Client: The target is a bacterial DUF2442 domain-containing protein: MIDVEVTDDELIVGLADGRVISAPLLWFPRLSYGTVAERNNFVIQRTSIHWPDLDEDIGVETLLLGRGLGERPESFQRWLEQRNKIYA

The starting antibody Fv is: VH: QVQLVQSGAEVKKPGASVKVSCETSGYTFRFYDISWVRQAPGHGLEWMGWIMVLFGVTNYAQKLQGRVTMTTDTSTSTAYMELRSLRSDDTAVYYCARDKNQSKYLAYWGQGTLVTVSS VL: DIQMTQSPSSVSASVGDRVTITCRASQGIDDELAWFQHKPGKAPKLLIYAADKLASGVPSRFSGSGSGTDFTLTISSLQPEDFATYYCQQYNVLLWTFGQGTRLEIK

Co-folded model of the target and the binder:
């Protein structure tokens, strides 16, 4: 992975071999409900992308396999509750 | 075209509950979220909370925690808001609005439901 | 919660006037701000999203500007149908919040 862009609707990833992969942002609720600044604050790792402000990790394999909406509702609910405390 | 049609006006006594429905059409229900907003007479708009339709996850305004429940029925493309332990200051017009889970702005609204709480 | 403070609380103006309403957020919200028009007996109407983008079907006399904490709604030439209450709303971080409103009255 050499390039990452988060739009209002998509996660877009450029690979070193020239391929471009996109996925619907709704597959990643933490990105969907993160701020623009939080979504743009990412670290590209060997096989994944990490968003430290959202505590989100998305692997290249997840994107290549088309695995969407992997986070469980209970996990997302807990994340939202913790987040509400930070912004309270 | 996108349409949100709410249930009719209601008159309630203090301590009762009310459940307002919001029937949607003209779009794929599970792809968007639903916000609920109210306005008491002489007051501004107040965001009450929201439900993520796809997950059933909710987030409510702090002052309403414990008194409000938001649900959906995907088979009828309908959202519901129940407010319990009603008080006179819950008298308001209640709106549902389509919340876009990616863009997060409220472009489409229901017509409003007047709930009157009087003793 | 992010507090949204509007100014002024009310404004009196004549048809044809230029009207400016401001909204201040208690913390940075980037450009994630919307403006609504609300008339008695009707649902709120989205005017502006992303601070400066005109919603579909909204007349071009409406415009928005700002980012961070300070935002402005401008009506360049007031029309009779613009008599309403105007609200800003942040959608940066849940829980969403509205400003207290600005009532626009015709002189």
């Amino acid at each position: 992975m050499i390039d990452v862009e988060v739009t209002d609707d998509e996660l877009i990833v450029g690979l070193a071999d020239g391929r471009v992969i996109s996925a619907p942002l709704l597959w990643f609720p933490r990105l969907s409900y993160g701020t623009v600044a939080e979504r743009n604050n990412f670290v590209i790792q060997r096989t994944s992308i990490h968003w430290p402000d959202l505590d989100e990790d998305i692997g290249v394999e997840t994107l290549l396999l088309g695995r969407g909406l992997g986070e469980r509702p209970e996990s997302f609910q807990r994340w939202l509750e913790q987040r509400n405390k930070i912004y309270a | 075209q996108v349409q949100l049609v709410q249930s009719g006006a209601e008159v309630k006594k203090p301590g009762a509950s009310v459940k307002v429905s919001c029937e949607t059409s003209g779009y794929t229900f599970r792809f968007y979220d639903i916000s609920w907003v109210r306005q008491a007479p002489g007051h501004g708009l107040e965001w009450m909370g929201w439900i993520m339709v796809l997950f059933g996850v909710t987030n409510y305004a702090q002052k309403l925690q414990g008194r409000v429940t938001m649900t959906t029925d995907t088979s009828t493309s309908t959202a519901y808001m129940e407010l319990r332990s009603l008080r006179s200051d819950d008298t308001a017009v209640y709106y549902c609005a389509r919340d876009k889970n990616q863009s997060k702005y409220l472009a489409y609204w229901g017509q409003g439901t007047l709930v009157t709480v009087s003793s | 919660d992010i507090q949204m403070t509007q100014s002024p609380s009310s404004v009196s103006a004549s048809v044809g006037d230029r009207v400016t309403i401001t909204c201040r957020a208690s913390q940075g919200i980037d450009d994630e701000l919307a403006w609504f028009q609300h008339k008695p007996g009707k649902a709120p109407k989205l005017l502006i999203y992303a601070a400066d983008k005109l919603a579909s079907g909204v007349p071009s006399r409406f415009s928005g500007s700002g980012s961070g904490t300070d935002f402005t709604l401008t009506i360049s030439s007031l029309q009779p149908e613009d008599f309403a209450t105007y609200y800003c709303q942040q959608y940066n971080v849940l829980l969403w919040t509205f400003g207290q409103g600005t009532r626009l009255e015709i002189k």

Where do they meet?

Consultant: Heavy CDR-H2 covers a largely hydrophobic patch of target P29, L69, P73 and F76. Both chains surround the target's helical Y33, CDR-H3 reaches its acidic D8–D9 loop, and the light chain meets target T35 and Y87. Antibody residues are labelled heavy or light and numbered sequentially along each chain. Every binding verdict comes from a computed interface, so structures and outcomes alike are predictions, not measurements.

Client: Taking the starting design as the parent, what does heavy F55E+N101W do?

Consultant: It is predicted to bind worse, with no reliable pose. In the parent, heavy F55 lies against target P29, L69, P73 and F76, and heavy N101 against target Y33. A charge probably suits that greasy patch poorly, though the bulky tryptophan may also matter.

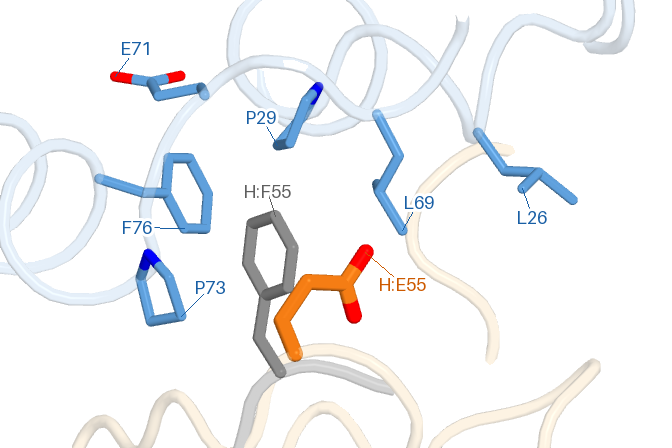
Heavy F55E on the parent's pose near target P29, L69, P73 and F76, with the old side chain gray, the new orange and the target blue. Each close-up shows one of several predicted models, with close polar atoms joined by dashes; the description keeps to bonds found in a majority of the models.

Client: And heavy V57W+N59Y, both in CDR-H2?

Consultant: Predicted affinity is lower, and the placement is uncertain. Heavy V57 rests on target P73, F76 and Q77, while heavy N59 hydrogen-bonds to target N84. Two large rings may be hard to fit together here.

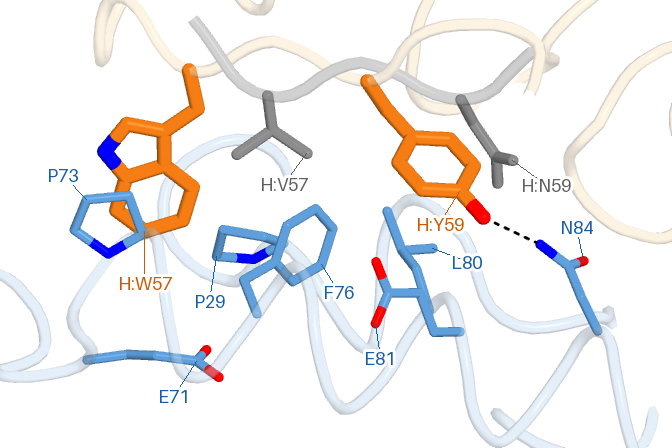
Heavy V57W+N59Y near target P73, F76, L80 and N84.

Client: What about heavy V57Y+Q102V?

Consultant: Predicted binding is essentially unchanged. The tyrosine keeps target P73 and F76, adds P29 and hydrogen-bonds to the E71 backbone, but heavy F55 loses target P73 and F76. In CDR-H3, valine only grazes target D9, where glutamine lay against D9 and L25. Gains and losses may cancel, so the parent stays.

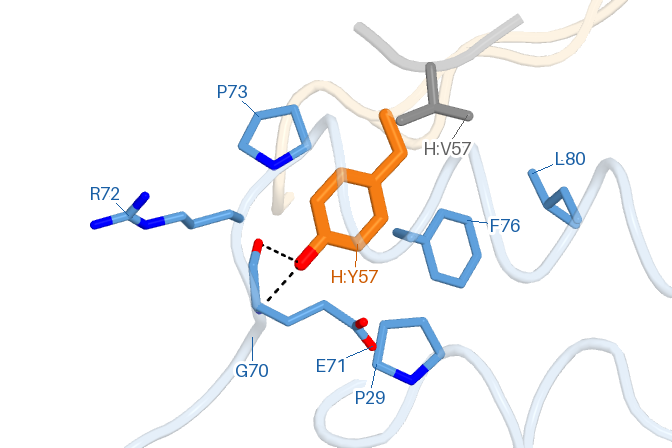
Heavy V57Y near target P29, E71, P73 and F76.

Client: Heavy T58I+K100N?

Consultant: This mutant is computed to be unfavorable and has no dependable pose. Heavy T58 bonds to target Q77 through its backbone, which isoleucine could also do. Asparagine cannot replace heavy K100's salt bridge with target D9, making that the likelier cost.

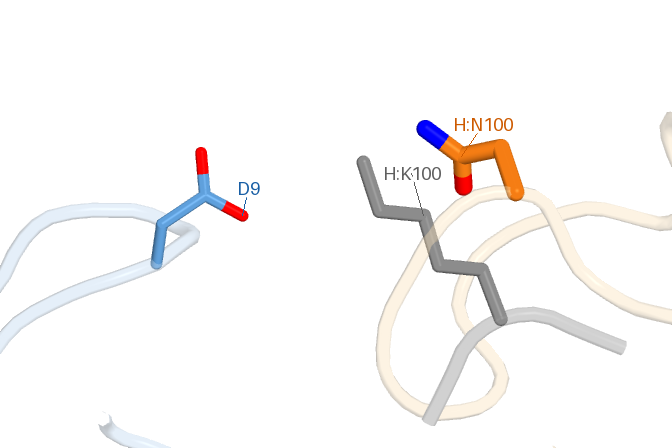
Heavy K100N on the parent's pose beside target D9.

Client: How does light L95P+W96Y fare in CDR-L3?

Consultant: It is predicted to be harmful, leaving the binding mode unresolved. Light W96 leans on target Y33, while light L95 has no stable contact. Proline could reshape the loop, or the smaller ring could fit less well.

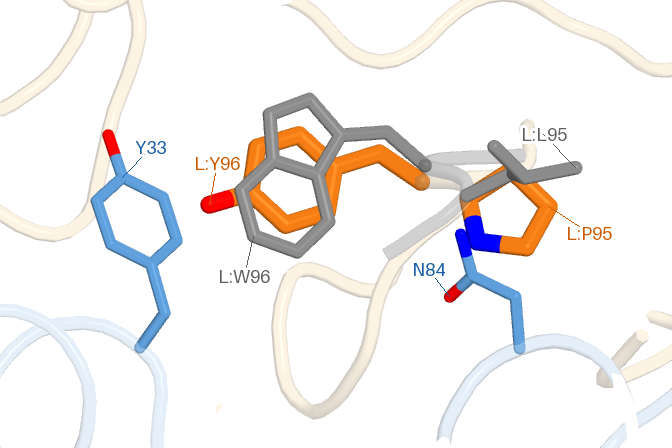
Light L95P+W96Y near target Y33 and N84.

Client: Heavy T58N+K104F with light N92V?

Consultant: Predicted binding is reduced, without a trustworthy pose. Phenylalanine removes a positive charge near target R39, but also the lysine that touches target Y33 and bonds to the G34 backbone. The parent's heavy T58 and light N92 meet target Q77 and T35 respectively, so the cause could lie in several places.

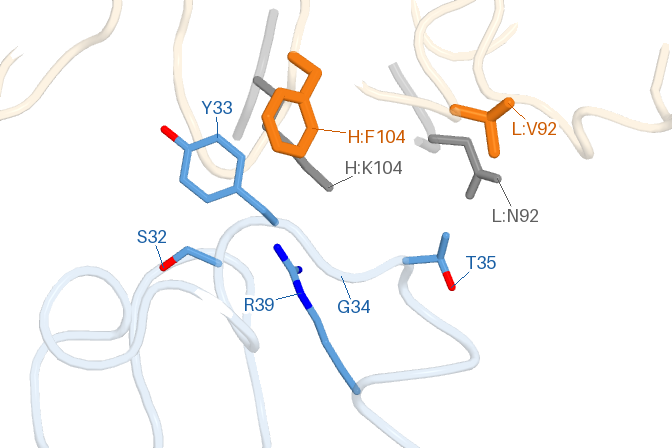
Heavy K104F and light N92V near target Y33, G34, T35 and R39.

Client: What happens with heavy W50F+Q102N?

Consultant: The pair is predicted to be harmless but no better, and is not kept. In CDR-H2, phenylalanine still touches target Y33 but gives up tryptophan's hydrogen bond to it and the L80 contact. Asparagine shifts from target D9 to D8 and S32, bonding to the D8 backbone, which may compensate.

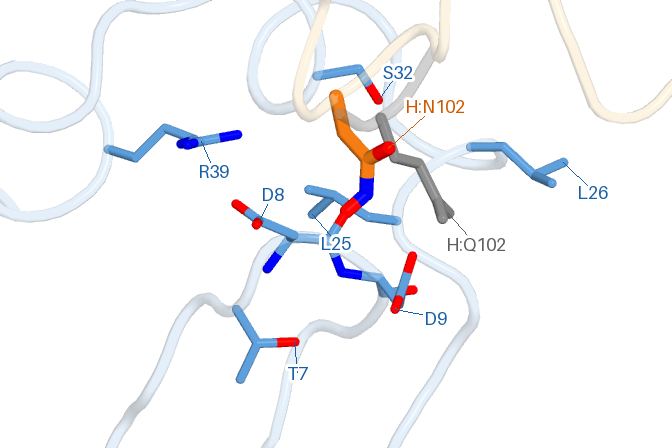
Heavy Q102N near target D8, D9, L25 and S32.

Client: Heavy F55L with light N92Y?

Consultant: This mutant is predicted to bind better and becomes the parent. Leucine keeps target L69, P73 and F76 and adds E71, while heavy M52 takes over target P29. The patch apparently accepts a hydrophobe without a ring. Tyrosine covers target T35, as asparagine did. Some contacts go, including heavy K104's bond to target G34, and neither mutation can be credited alone.

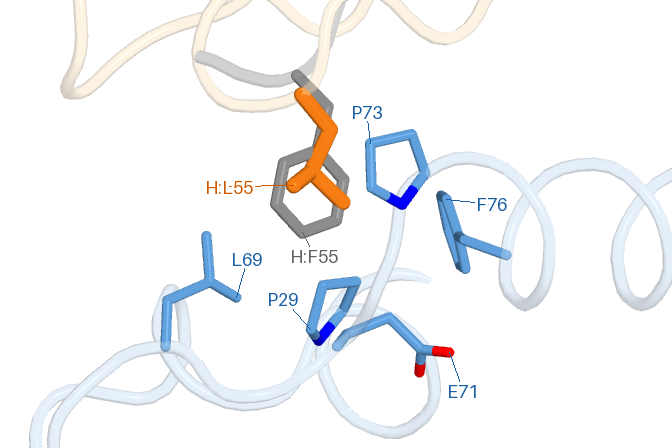
Heavy F55L near target P29, L69, E71, P73 and F76.

Client: Next, heavy V57L+Q102V with light Y92I?

Consultant: Predicted affinity is much lower, with no clear pose. The replaced residues touch the target's P73–Q77 stretch, D9 and T35 respectively. Heavy Q102V was tolerated in an earlier combination, which tentatively points to the other mutations.

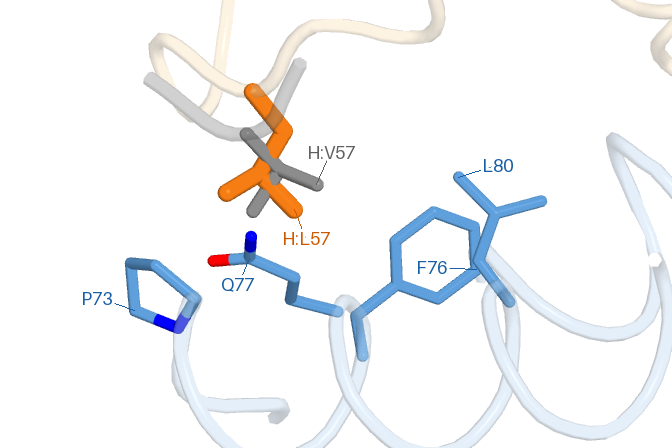
Heavy V57L near target P73, F76, Q77 and L80.

Client: Heavy V57D with light L95F?

Consultant: That is computed to be strongly unfavorable, and the model cannot place it with confidence. Aspartate would put a charge where valine meets target P73 and F76, a plausible penalty. Light L95 only brushes target N84, but a ring there could disturb its loop.

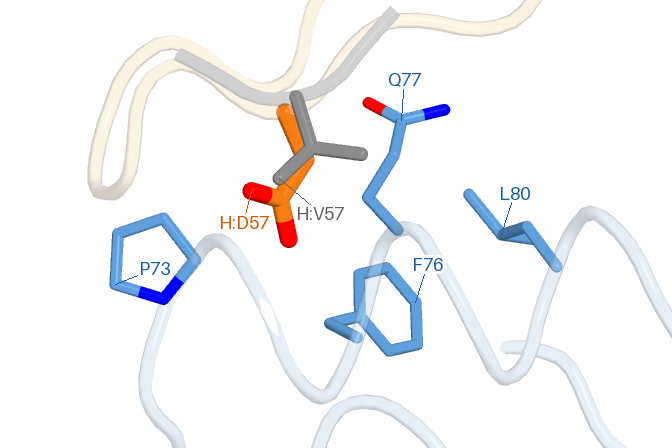
Heavy V57D on the parent's pose near target P73, F76, Q77 and L80.

Client: And heavy F31N+S103G with light V93S?

Consultant: Predicted binding is improved, making this the new parent. Heavy N31 in CDR-H1 still touches target L26, light S93 still touches target Y87, and heavy 103 has no lasting contact either way. Heavy M52 regains target Y33 and heavy N59 adds target L80. However, heavy W50's bond and light W96's contact to target Y33 disappear, as does heavy T58's bond to target Q77. The contacts do not clearly explain the gain.

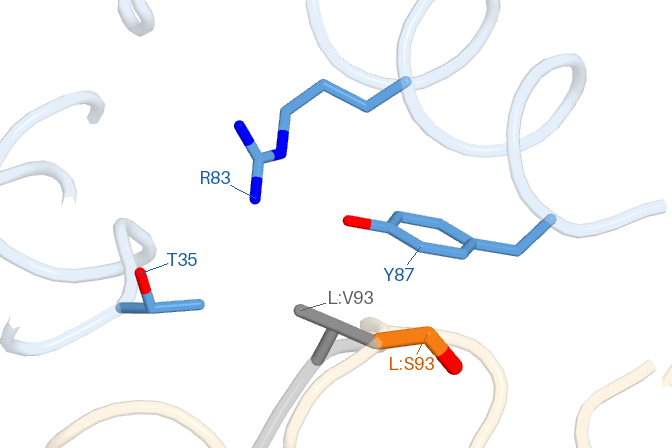
Light V93S near target T35, R83 and Y87.

Client: Heavy D33G with light L94I?

Consultant: It is predicted to bind far worse. Glycine loses the aspartate's hydrogen bond from CDR-H1 to target Y33, and isoleucine touches target N84 instead of Y33 and L80. Light D1 also loses its backbone bond to target Y87. Stripping partners from target Y33 on both sides probably outweighs the small gains elsewhere.

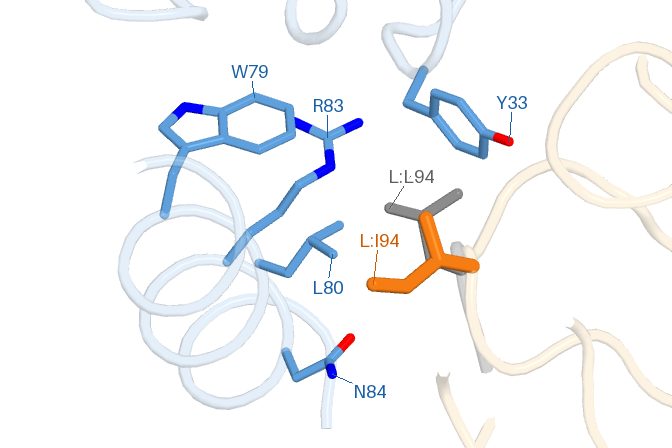
Light L94I near target Y33, L80 and N84.

Client: What about heavy M52F+V57H?

Consultant: Predicted binding is sharply reduced, and no convincing pose emerges. Heavy M52 fits among target P29, Y33 and F76, where a rigid ring may adapt less well than methionine. Histidine also brings polarity to valine's place against target P73 and F76.

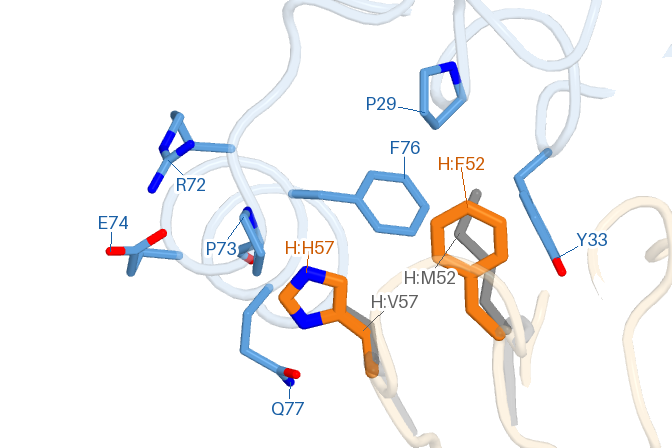
Heavy M52F+V57H on the parent's pose near target P29, Y33, P73 and F76.

Client: Heavy L54N with light Y92F?

Consultant: Together they are predicted to be harmful. Asparagine still touches target L69 and phenylalanine still touches T35 and Y87, but light D1's backbone bond to target Y87 is lost. A polar amide may be a poorer partner for target L69, though the contacts do not settle it.

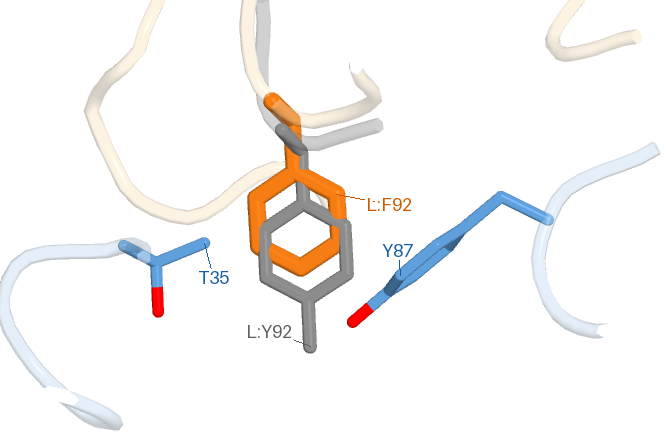
Light Y92F near target T35 and Y87.

Client: Heavy K104W with light L95S?

Consultant: Predicted affinity falls steeply, and the pose is doubtful. In this parent, heavy K104 forms a salt bridge with target D8 and light L95 rests on target N84. Tryptophan cannot pair with that charge, and serine offers less surface, so both may contribute.

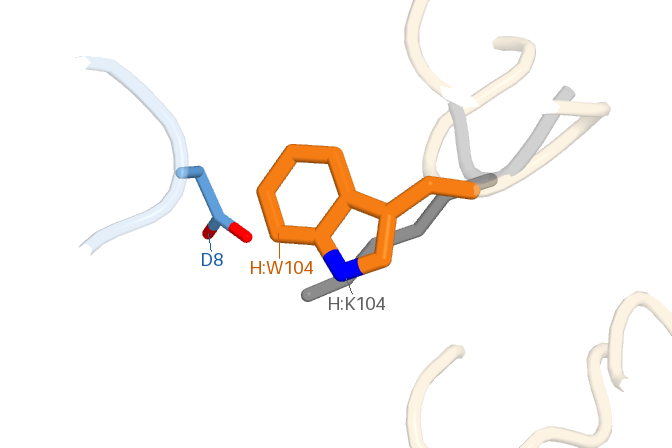
Heavy K104W near target D8.

Client: Light Y92P+L95I?

Consultant: Predicted binding is about the same, so the parent stands. Proline leaves target T35 but keeps Y87, and its backbone bonds to target R83, perhaps offsetting the loss of light D1's bond to target Y87. Isoleucine preserves the target N84 contact. A ring like tyrosine's seems optional at light 92.

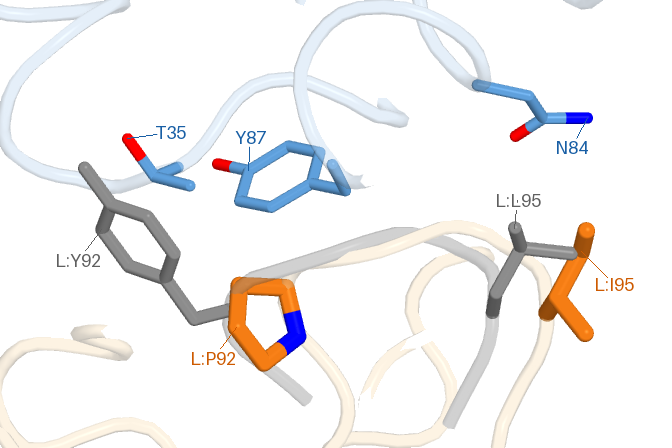
Light Y92P+L95I near target T35, N84 and Y87.

Client: And heavy T58V+Q102G?

Consultant: This mutant is predicted to bind far better and is kept. Valine, like threonine, only skims target Q77 and L80. Glycine gives up most of glutamine's contact with target Y33, while heavy D33 now nestles against that ring. Extra room or flexibility in CDR-H3 may help, but the contacts explain little of so large a gain, and neither mutation is isolated.

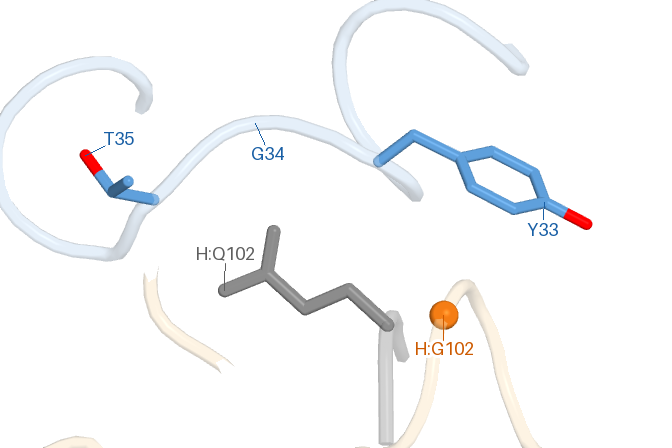
Heavy Q102G near target Y33, G34 and T35.

Client: Which design comes out best overall?

Consultant: That last mutant, carrying heavy F31N+F55L+T58V+Q102G+S103G and light N92Y+V93S. Its modelled interface is confident, and its predicted affinity is far higher than the starting design's.

Its sequence is: VH: QVQLVQSGAEVKKPGASVKVSCETSGYTFRNYDISWVRQAPGHGLEWMGWIMVLLGVVNYAQKLQGRVTMTTDTSTSTAYMELRSLRSDDTAVYYCARDKNGGKYLAYWGQGTLVTVSS VL: DIQMTQSPSSVSASVGDRVTITCRASQGIDDELAWFQHKPGKAPKLLIYAADKLASGVPSRFSGSGSGTDFTLTISSLQPEDFATYYCQQYYSLLWTFGQGTRLEIK

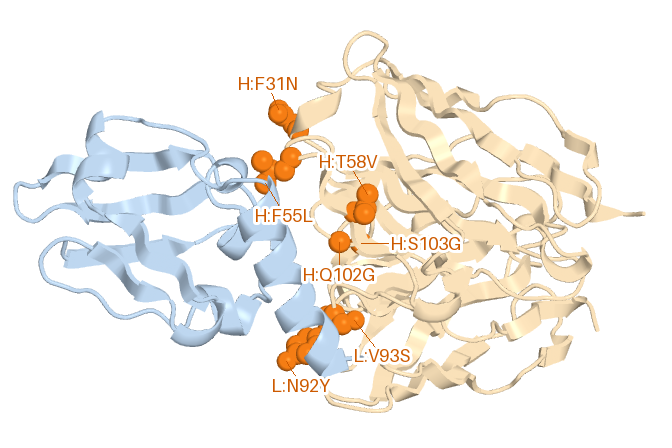
The final complex, with the target pale blue, the binder pale orange and side chains that differ from the start as orange spheres.

Client: So what does this target want from a binder?

Consultant: The predictions favor enclosing target Y33 with a hydrogen-bonding aspartate at heavy 33 and nonpolar surface from heavy W50, heavy M52 and light L94. For the target's P29, L69, P73 and F76 patch, they favor aliphatic side chains at heavy 52, 54, 55 and 57, although tyrosine at heavy 57 is tolerated in one combination.

Around the edge, they favor lysines at heavy 100 and 104, for target D9 and the nearby backbone, and asparagine at heavy 59 for target N84. Light 92 to 95 cover target T35, L80, N84 and Y87, with leucine or isoleucine suiting light 95. The best design also has valine at heavy 58 and glycines at heavy 102 and 103.

They disfavor charged or polar replacements facing the hydrophobic patch, removing either lysine, and taking heavy D33 and light L94 away from target Y33. Every mutant combines mutations, so each single-position preference remains an inference.